# A nanobody against Naegleria replication factor A protein 3

Target, replication factor A protein 3 from Naegleria (possibly one domain of it): MNAEPVQQHQLLSHPYINGSTIPNYIGKDVTLIGNCASDVNGDTFAVLASDSSMITVYSNNIFNATMDELVMVRGQVESVGDGSFAIRANYIHRIPSSQVFDRNVFNEFINLAETSFRHLFYE

Starting nanobody: QVQLQESGGGLVQAGGSLRLSCAVSGITDNNYDAYWYRQAPGKQRELVAIISSSGSTYYADSAKGRFTISRDNTKNTVYLQMDNLKPEDTAVYYCNALYRRGQYWGQGTQVTVSS

Modelled complex:
């Protein structure tokens, strides 16, 4: 067993991701913020990530998705087997439409956390 | 059993138009979200457009202003009208539906845009 820490994953617990970074986290817990890309009441729905990629979400419970609602999804990344990825969610939170979410700023944060400052956030 | 079948693909000159159809069978209450994706050779599949069960739409940046997604619930069919086509639109186009507890895919239809 490696005694040395992978402290940054534990510090953030659920790294923020979009479609470009999700492949780095297969089998790991992540946080996705994006807009619902479905209206269907079920335990599978779609989320449009901050980079406009589409990410499938498998929920533990039926989630009443509403198109364009901003949500925060936390869960484990799964490979779907066709080169795409999904999140098996253990937590989904609707963010009220009254809140402002800047996708470009969020994407810049994700990019910085993955490259220049990765050791401070994730490692 | 839910099934999706795409049609309307083919060869078209740059600047031309095509309309893709996605016939949906096995869903009788129209309560599904529908999606068009495309995949060019050697590239990852990418989202093109969304139409929700309530009729709300979304378009990828590459499609905005040129493509229109629509649905006809009386024919249980989803359409993608593609105008001002470019060689980079060449791909296999897939219809996808999200219905209750399942996600369903069609087999795809080839669109080839010649320069």
């Amino acid at each position: 067993m490696n005694a040395e820490p992978v402290q940054q994953h534990q510090l953030l617990s659920h790294p923020y991701i979009n479609g470009s970074t999700i492949p780095n986290y297969i089998g790991k817990d992540v946080t996705l913020i994006g807009n619902c890309a479905s209206d269907v009441n079920g335990d599978t729905f779609a989320v449009l990530a901050s980079d406009s990629s589409m990410i499938t979400v498998y929920s533990n419970n039926i989630f009443n998705a509403t198109m364009d609602e901003l949500v925060m999804v936390r869960g484990q990344v799964e490979s779907v087997g066709d080169g795409s990825f999904a999140i098996r969610a253990n937590y989904i939170h609707r963010i009220p439409s009254s809140q402002v979410f800047d996708r470009n700023v969020f994407n810049e944060f994700i990019n910085l956390a993955e490259t220049s400052f990765r050791h401070l956030f994730y490692e | 059993q839910v099934q999706l079948q795409e049609s309307g693909g083919g060869l078209v000159q740059a600047g031309g138009s095509l309309r893709l159809s996605c016939a949906v069978s096995g869903i009788t209450d129209n309560n599904y979200d529908a999606y068009w994706y495309r995949q060019a050779p050697g590239k990852q599949r990418e989202l093109v457009a969304i139409i929700s069960s309530s009729g709300s739409t979304y378009y990828a940046d590459s499609a905005k202003g040129r493509f229109t997604i629509s649905r006809d619930n009386t024919k249980n069919t989803v359409y993608l009208q593609m105008d001002n086509l470019k060689p980079e639109d060449t791909a296999v186009y897939y219809c996808n539906a999200l219905y209750r507890r399942g996600q369903y895919w069609g087999q795809g239809t080839q669109v080839t845009v010649s320069s």

The binder faced target strands carrying Thr44, Phe45, Leu48 and Met54, along with loops carrying Ala37, Asp39, Asp43 and Met67. Numbering runs sequentially along each chain, without an antibody scheme, and all substitutions are in the binder. Every structure and binding effect here was computed, not measured.

## 1. Y32F and Y35F

In CDR1, Tyr32 grazed target Val40, while Tyr35 hydrogen-bonded to the target's Ala37 backbone and packed on its Met54. The result was a predicted loss. Phe32 made no stable contact, Phe35 kept only Met54, and binder Asp33 lost its backbone bonds to the target, suggesting a loosened CDR1.

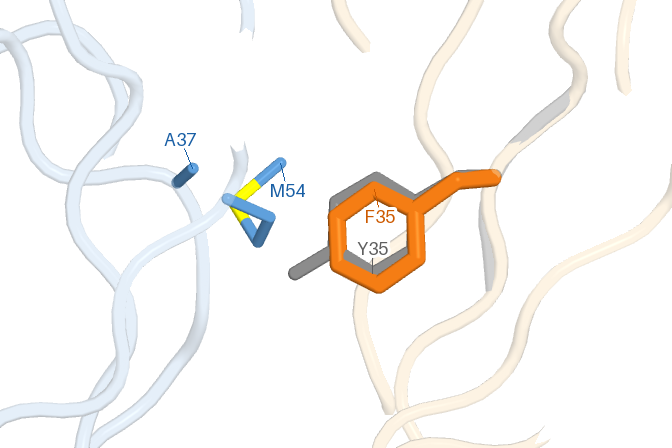
Y35F near target Ala37 and Met54, with the old binder laid onto the new pose (old side chain gray, new orange, target blue). These views use one predicted model apiece and draw its polar contacts as dashes; the text goes by what most predictions agree on, which may be fewer bonds.

## 2. D33W and R101K

Asp33 bonded to the backbone of target Asp39 and Val40, close to Asp39's like charge; CDR3's Arg101 salt-bridged target Asp43. Predicted binding was essentially unchanged. In a shifted pose, Trp33 bonded to target Asp39 and Lys101 kept the bridge. Binder Ser52 and Ser54 lost bonds to Asp39, perhaps cancelling any benefit.

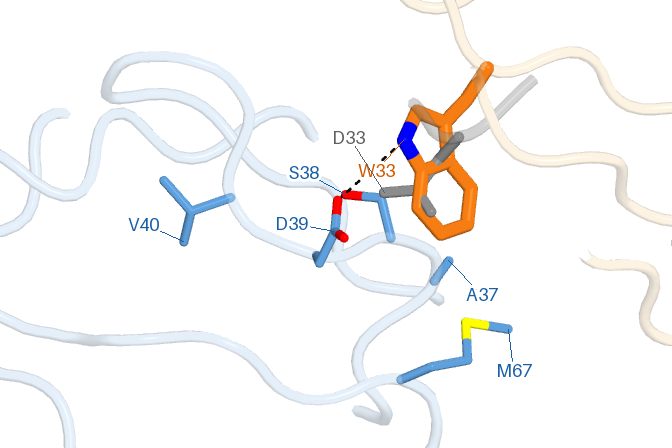
D33W beside target Ser38, Asp39 and Met67.

## 3. D33V and S54R

Asp33 was replaced again, along with CDR2's Ser54, which hydrogen-bonded to target Asp39. The prediction stayed level. Arg54 salt-bridged Asp39, while Val33 touched only target Ser38, so better charge pairing may have offset lost backbone bonds.

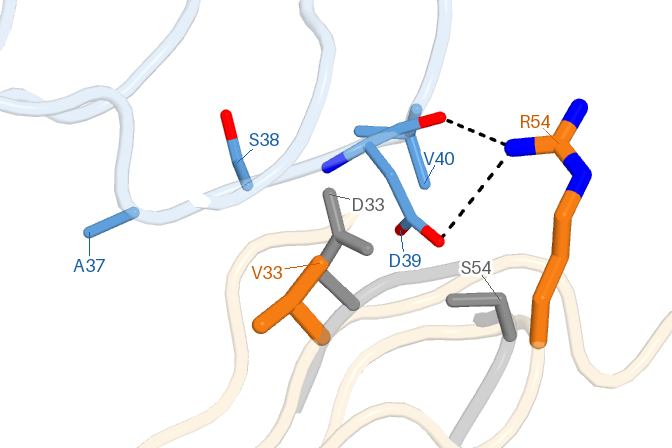
D33V and S54R near target Ser38, Asp39 and Val40.

## 4. I50L and R101V

CDR2's Ile50 packed on target Ala37, Met54 and Met67, and Arg101 paired with target Asp43. These substitutions brought a predicted loss. The pose moved, Leu50 missed Met54, and Val101 traded the salt bridge for packing on target Tyr58 and Val80. Either change could have been responsible.

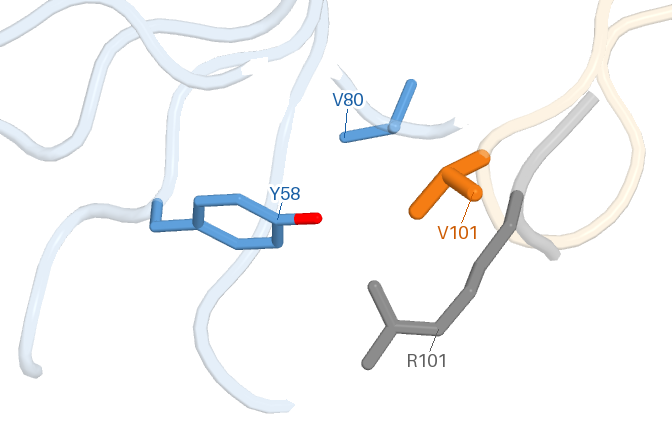
R101V near target Tyr58 and Val80, with the old binder laid onto the new pose.

## 5. D33S and G102L

Asp33 still lay near target Asp39, and CDR3's Gly102 had no stable contact. A predicted gain made this variant the current lead. The binder repositioned, with Ser33 against target Ser38 and Leu102 against target Asp82. Relieved charge repulsion and added packing may both have helped, though removing Asp33 had not sufficed earlier.

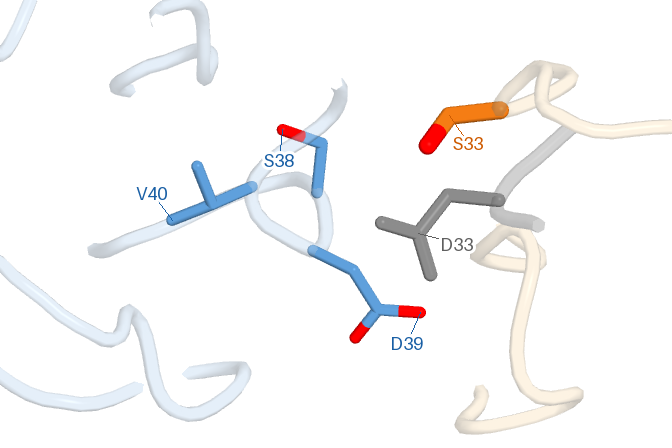
D33S beside target Ser38, Asp39 and Val40.

## 6. S33L and L102A

Ser33 rested on target Ser38, and Leu102 on target Asp82. The predicted loss was large. Ala102 lost its contact, Leu33 reached target Asn41 and Phe45, and the shifted pose separated binder Tyr35 from target Ala37. Leucine may have wedged CDR1 out of place, although bulk alone cannot explain it, since Trp33 had been tolerated.

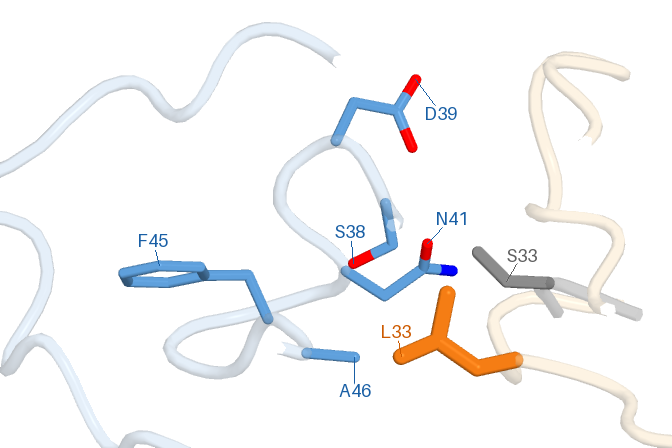
S33L among target Ser38, Asn41 and Phe45.

## 7. S52N and S53P

Both CDR2 serines hydrogen-bonded to target Asp39, and Ser52 also touched target Met67. Replacing them gave a predicted loss. Asn52 bonded to Asp39's backbone, but Pro53 only brushed that residue. Proline has neither a hydroxyl nor a backbone NH to offer a carboxylate, which probably contributed.

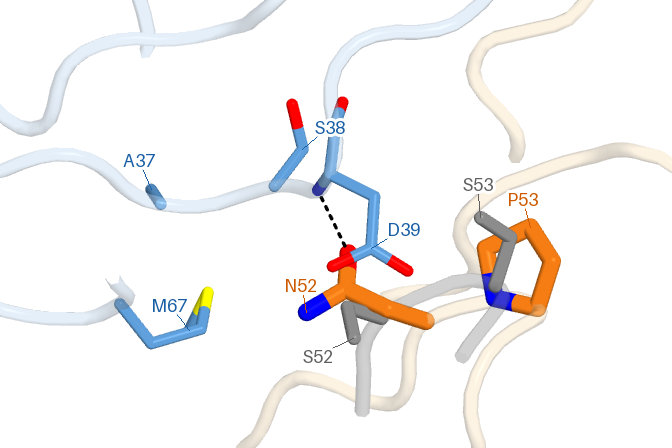
S52N and S53P near target Ser38, Asp39 and Met67.

## 8. N31T and Y35G

CDR1's Asn31 grazed target Asn41, while Tyr35 engaged target Ala37 and Met54. A large predicted loss followed. Thr31 gained a backbone bond to Asn41, but Gly35 held no stable contact. Removing the ring likely left a gap over the methionine.

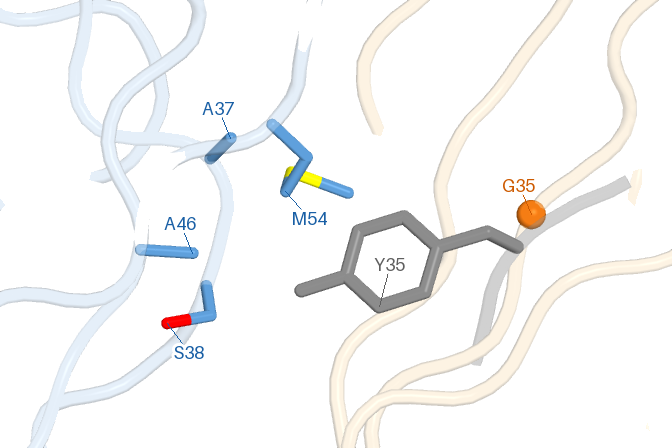
Y35G opposite target Ala37 and Met54.

## 9. L98F and L102A

CDR3's Leu98 lightly touched target Ser38, Phe45, Ala46 and Thr56, and Leu102 packed on target Asp82. There was no clear predicted change. Phe98 packed on all four of leucine's neighbours plus target Thr44, while Ala102 barely reached Asp82. The effects may have cancelled, or both may have been minor.

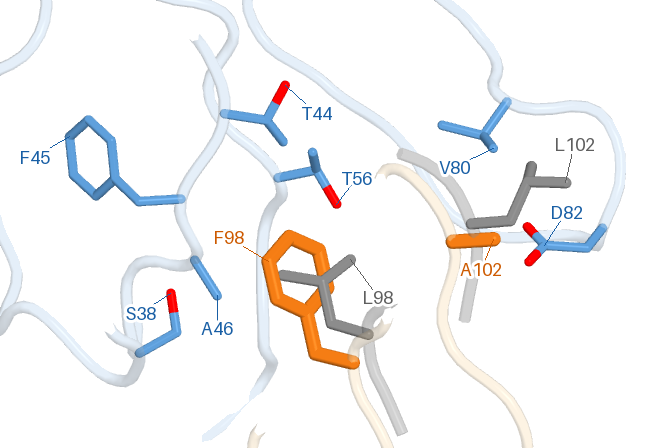
L98F and L102A near target Phe45, Thr56 and Asp82.

## 10. S52R and S56R

Ser52 bonded to target Asp39, and both it and Ser56 touched target Met67. The pair registered a predicted loss. Arg52 bonded to the target's Cys36 backbone and Arg56 found no stable partner. Neither formed a salt bridge, so these long chains seemed poorly placed to use the nearby acid.

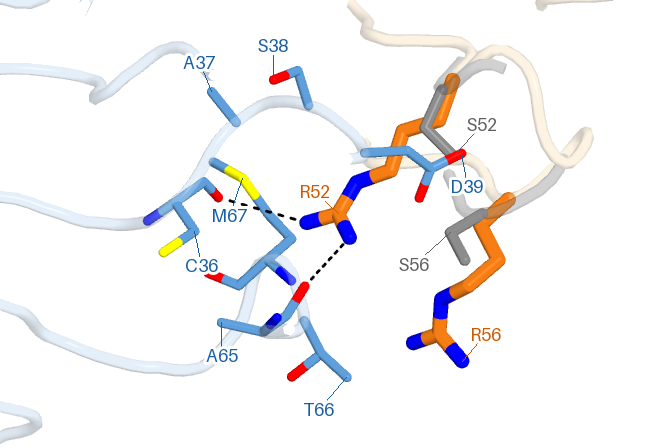
S52R and S56R near target Cys36, Asp39 and Met67.

## 11. R101Y and Q103H

Arg101 salt-bridged target Asp43 and packed on target Thr44 and Tyr58; Gln103 made a backbone bond to target Asp82. The outcome was a large predicted loss. No reliable pose emerged, so contacts could not explain it, though losing a flexible positive side chain was one plausible cause.

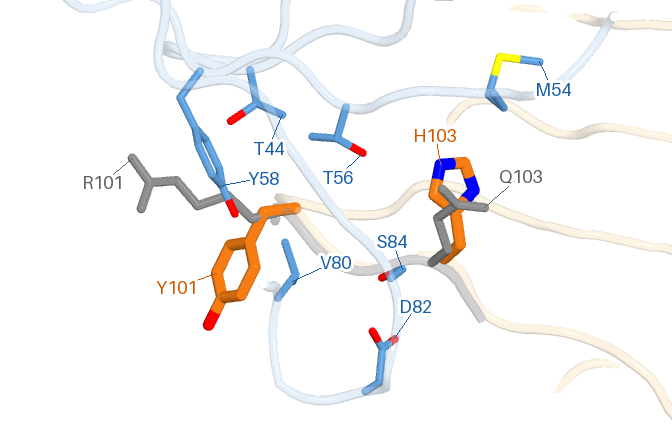
R101Y and Q103H with target Thr44, Tyr58 and Asp82.

## 12. S54N and Y58K

Ser54 bonded to target Asp39, and the binder's Tyr58 packed on target Asp68. This round produced a predicted loss. Asn54 kept its bonds and Lys58 salt-bridged Asp68, but binder Ser52 let go of Asp39. An exposed charge pair may have been poor compensation for that bond and the aromatic ring.

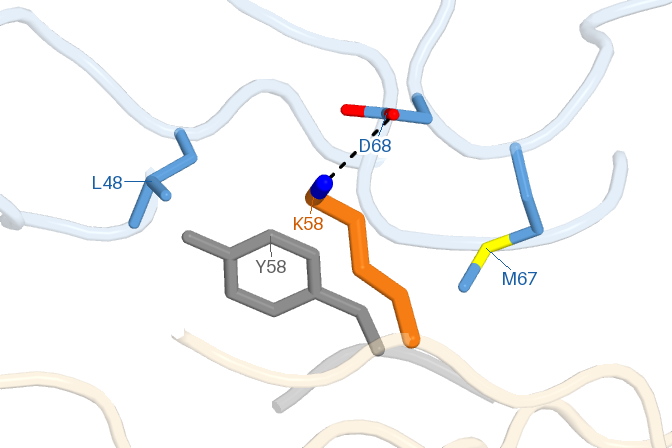
Y58K near target Leu48, Met67 and Asp68.

## 13. Y35E and R101H

Tyr35 covered target Ala37 and Met54, and Arg101 paired with target Asp43. Another large predicted loss resulted, with no trustworthy pose. Glutamate would suit that nonpolar patch poorly, and mostly neutral histidine would struggle to replace arginine, but these remained chemical inferences.

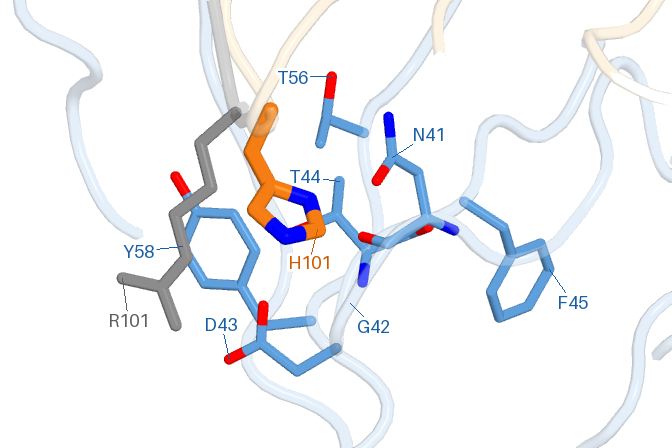
R101H near target Asp43, Thr44 and Tyr58, with the variant laid onto the earlier design's pose.

## 14. Y35W and S54R

Tyr35 bonded to target Ala37 and packed on target Met54, while Ser54 bonded to target Asp39. The variant earned a predicted gain and became the current lead. Trp35 kept Met54 without the Ala37 bond, showing that bond was dispensable, and Arg54 salt-bridged Asp39. Binder Tyr37 and Ile50 also gained contacts with Met54. Fuller enclosure of the methionine may have helped, though neither substitution was tested alone.

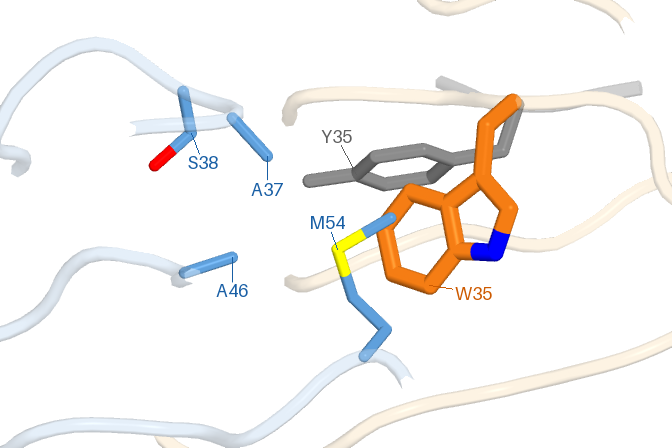
Y35W beside target Ala37 and Met54.

## 15. I50L and S53A

Ile50 packed on target Ala37, Met54 and Met67, and Ser53 bonded to target Asp39. Together the substitutions gave a predicted loss. Leu50 again missed Met54, suggesting that isoleucine's branching fitted better, and Ala53 lost both bonds to Asp39.

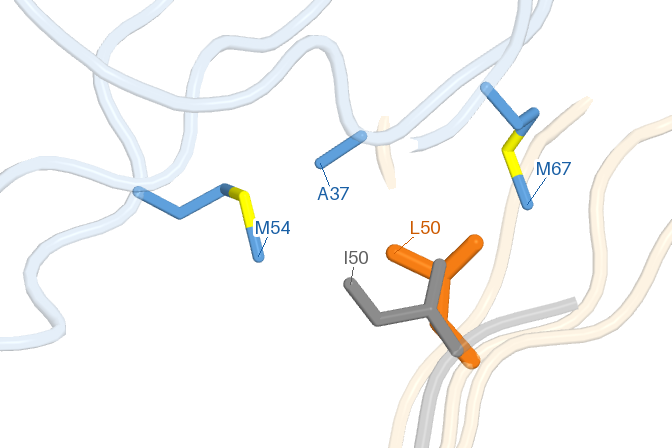
I50L among target Ala37, Met54 and Met67.

## 16. S33A and S52G

Ser33 packed on target Ser38; Ser52 touched target Ser38 and Met67 and bonded to target Asp39. A predicted gain made this the current lead. Both new residues made only faint contact, but binder Gly55 and Ser56 gained backbone bonds to Asp39. Glycine may have let CDR2 wrap around the aspartate, though Ala33's share was unresolved.

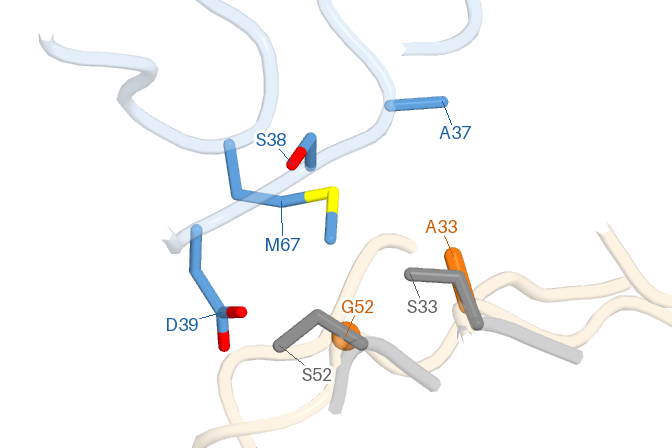
S52G and S33A near target Ala37, Asp39 and Met67.

## The final design

Round 16 gave the best design overall: QVQLQESGGGLVQAGGSLRLSCAVSGITDNNYAAWWYRQAPGKQRELVAIIGSRGSTYYADSAKGRFTISRDNTKNTVYLQMDNLKPEDTAVYYCNALYRRLQYWGQGTQVTVSS

It carried D33A, Y35W, S52G, S54R and G102L, with a confidently modelled interface and a large predicted gain over the start.

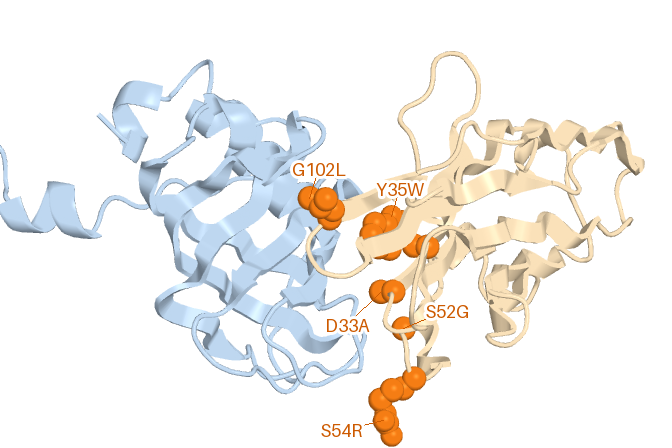
The final complex, target pale blue and binder pale orange, with side chains that differ from the start as orange spheres.

## What this target wants

The predictions favored surrounding target Asp39 with hydrogen bonds from binder residues 53 to 56, with serine at 53, arginine at 54 and glycine at 52. They also favored enclosing target Met54 with a large aromatic at 35 and isoleucine at 50, supported by binder Tyr37 and Gln103. Binder Tyr58 covered target Met67 and Asp68, while position 98 accepted leucine or phenylalanine over target Phe45.

Small, neutral residues at 33 accompanied predicted gains. Position 101 fared best as arginine or lysine, although the final Arg101 bonded to target Thr44 and no longer bridged Asp43.

The predictions argued against leucine at 33 or 50, glycine or glutamate at 35, larger residues at 52, and replacing Ser53 or Arg101 with nonpolar residues. New salt bridges did not guarantee a predicted gain. Because every substitution came in a pair, each single-position preference remains an inference.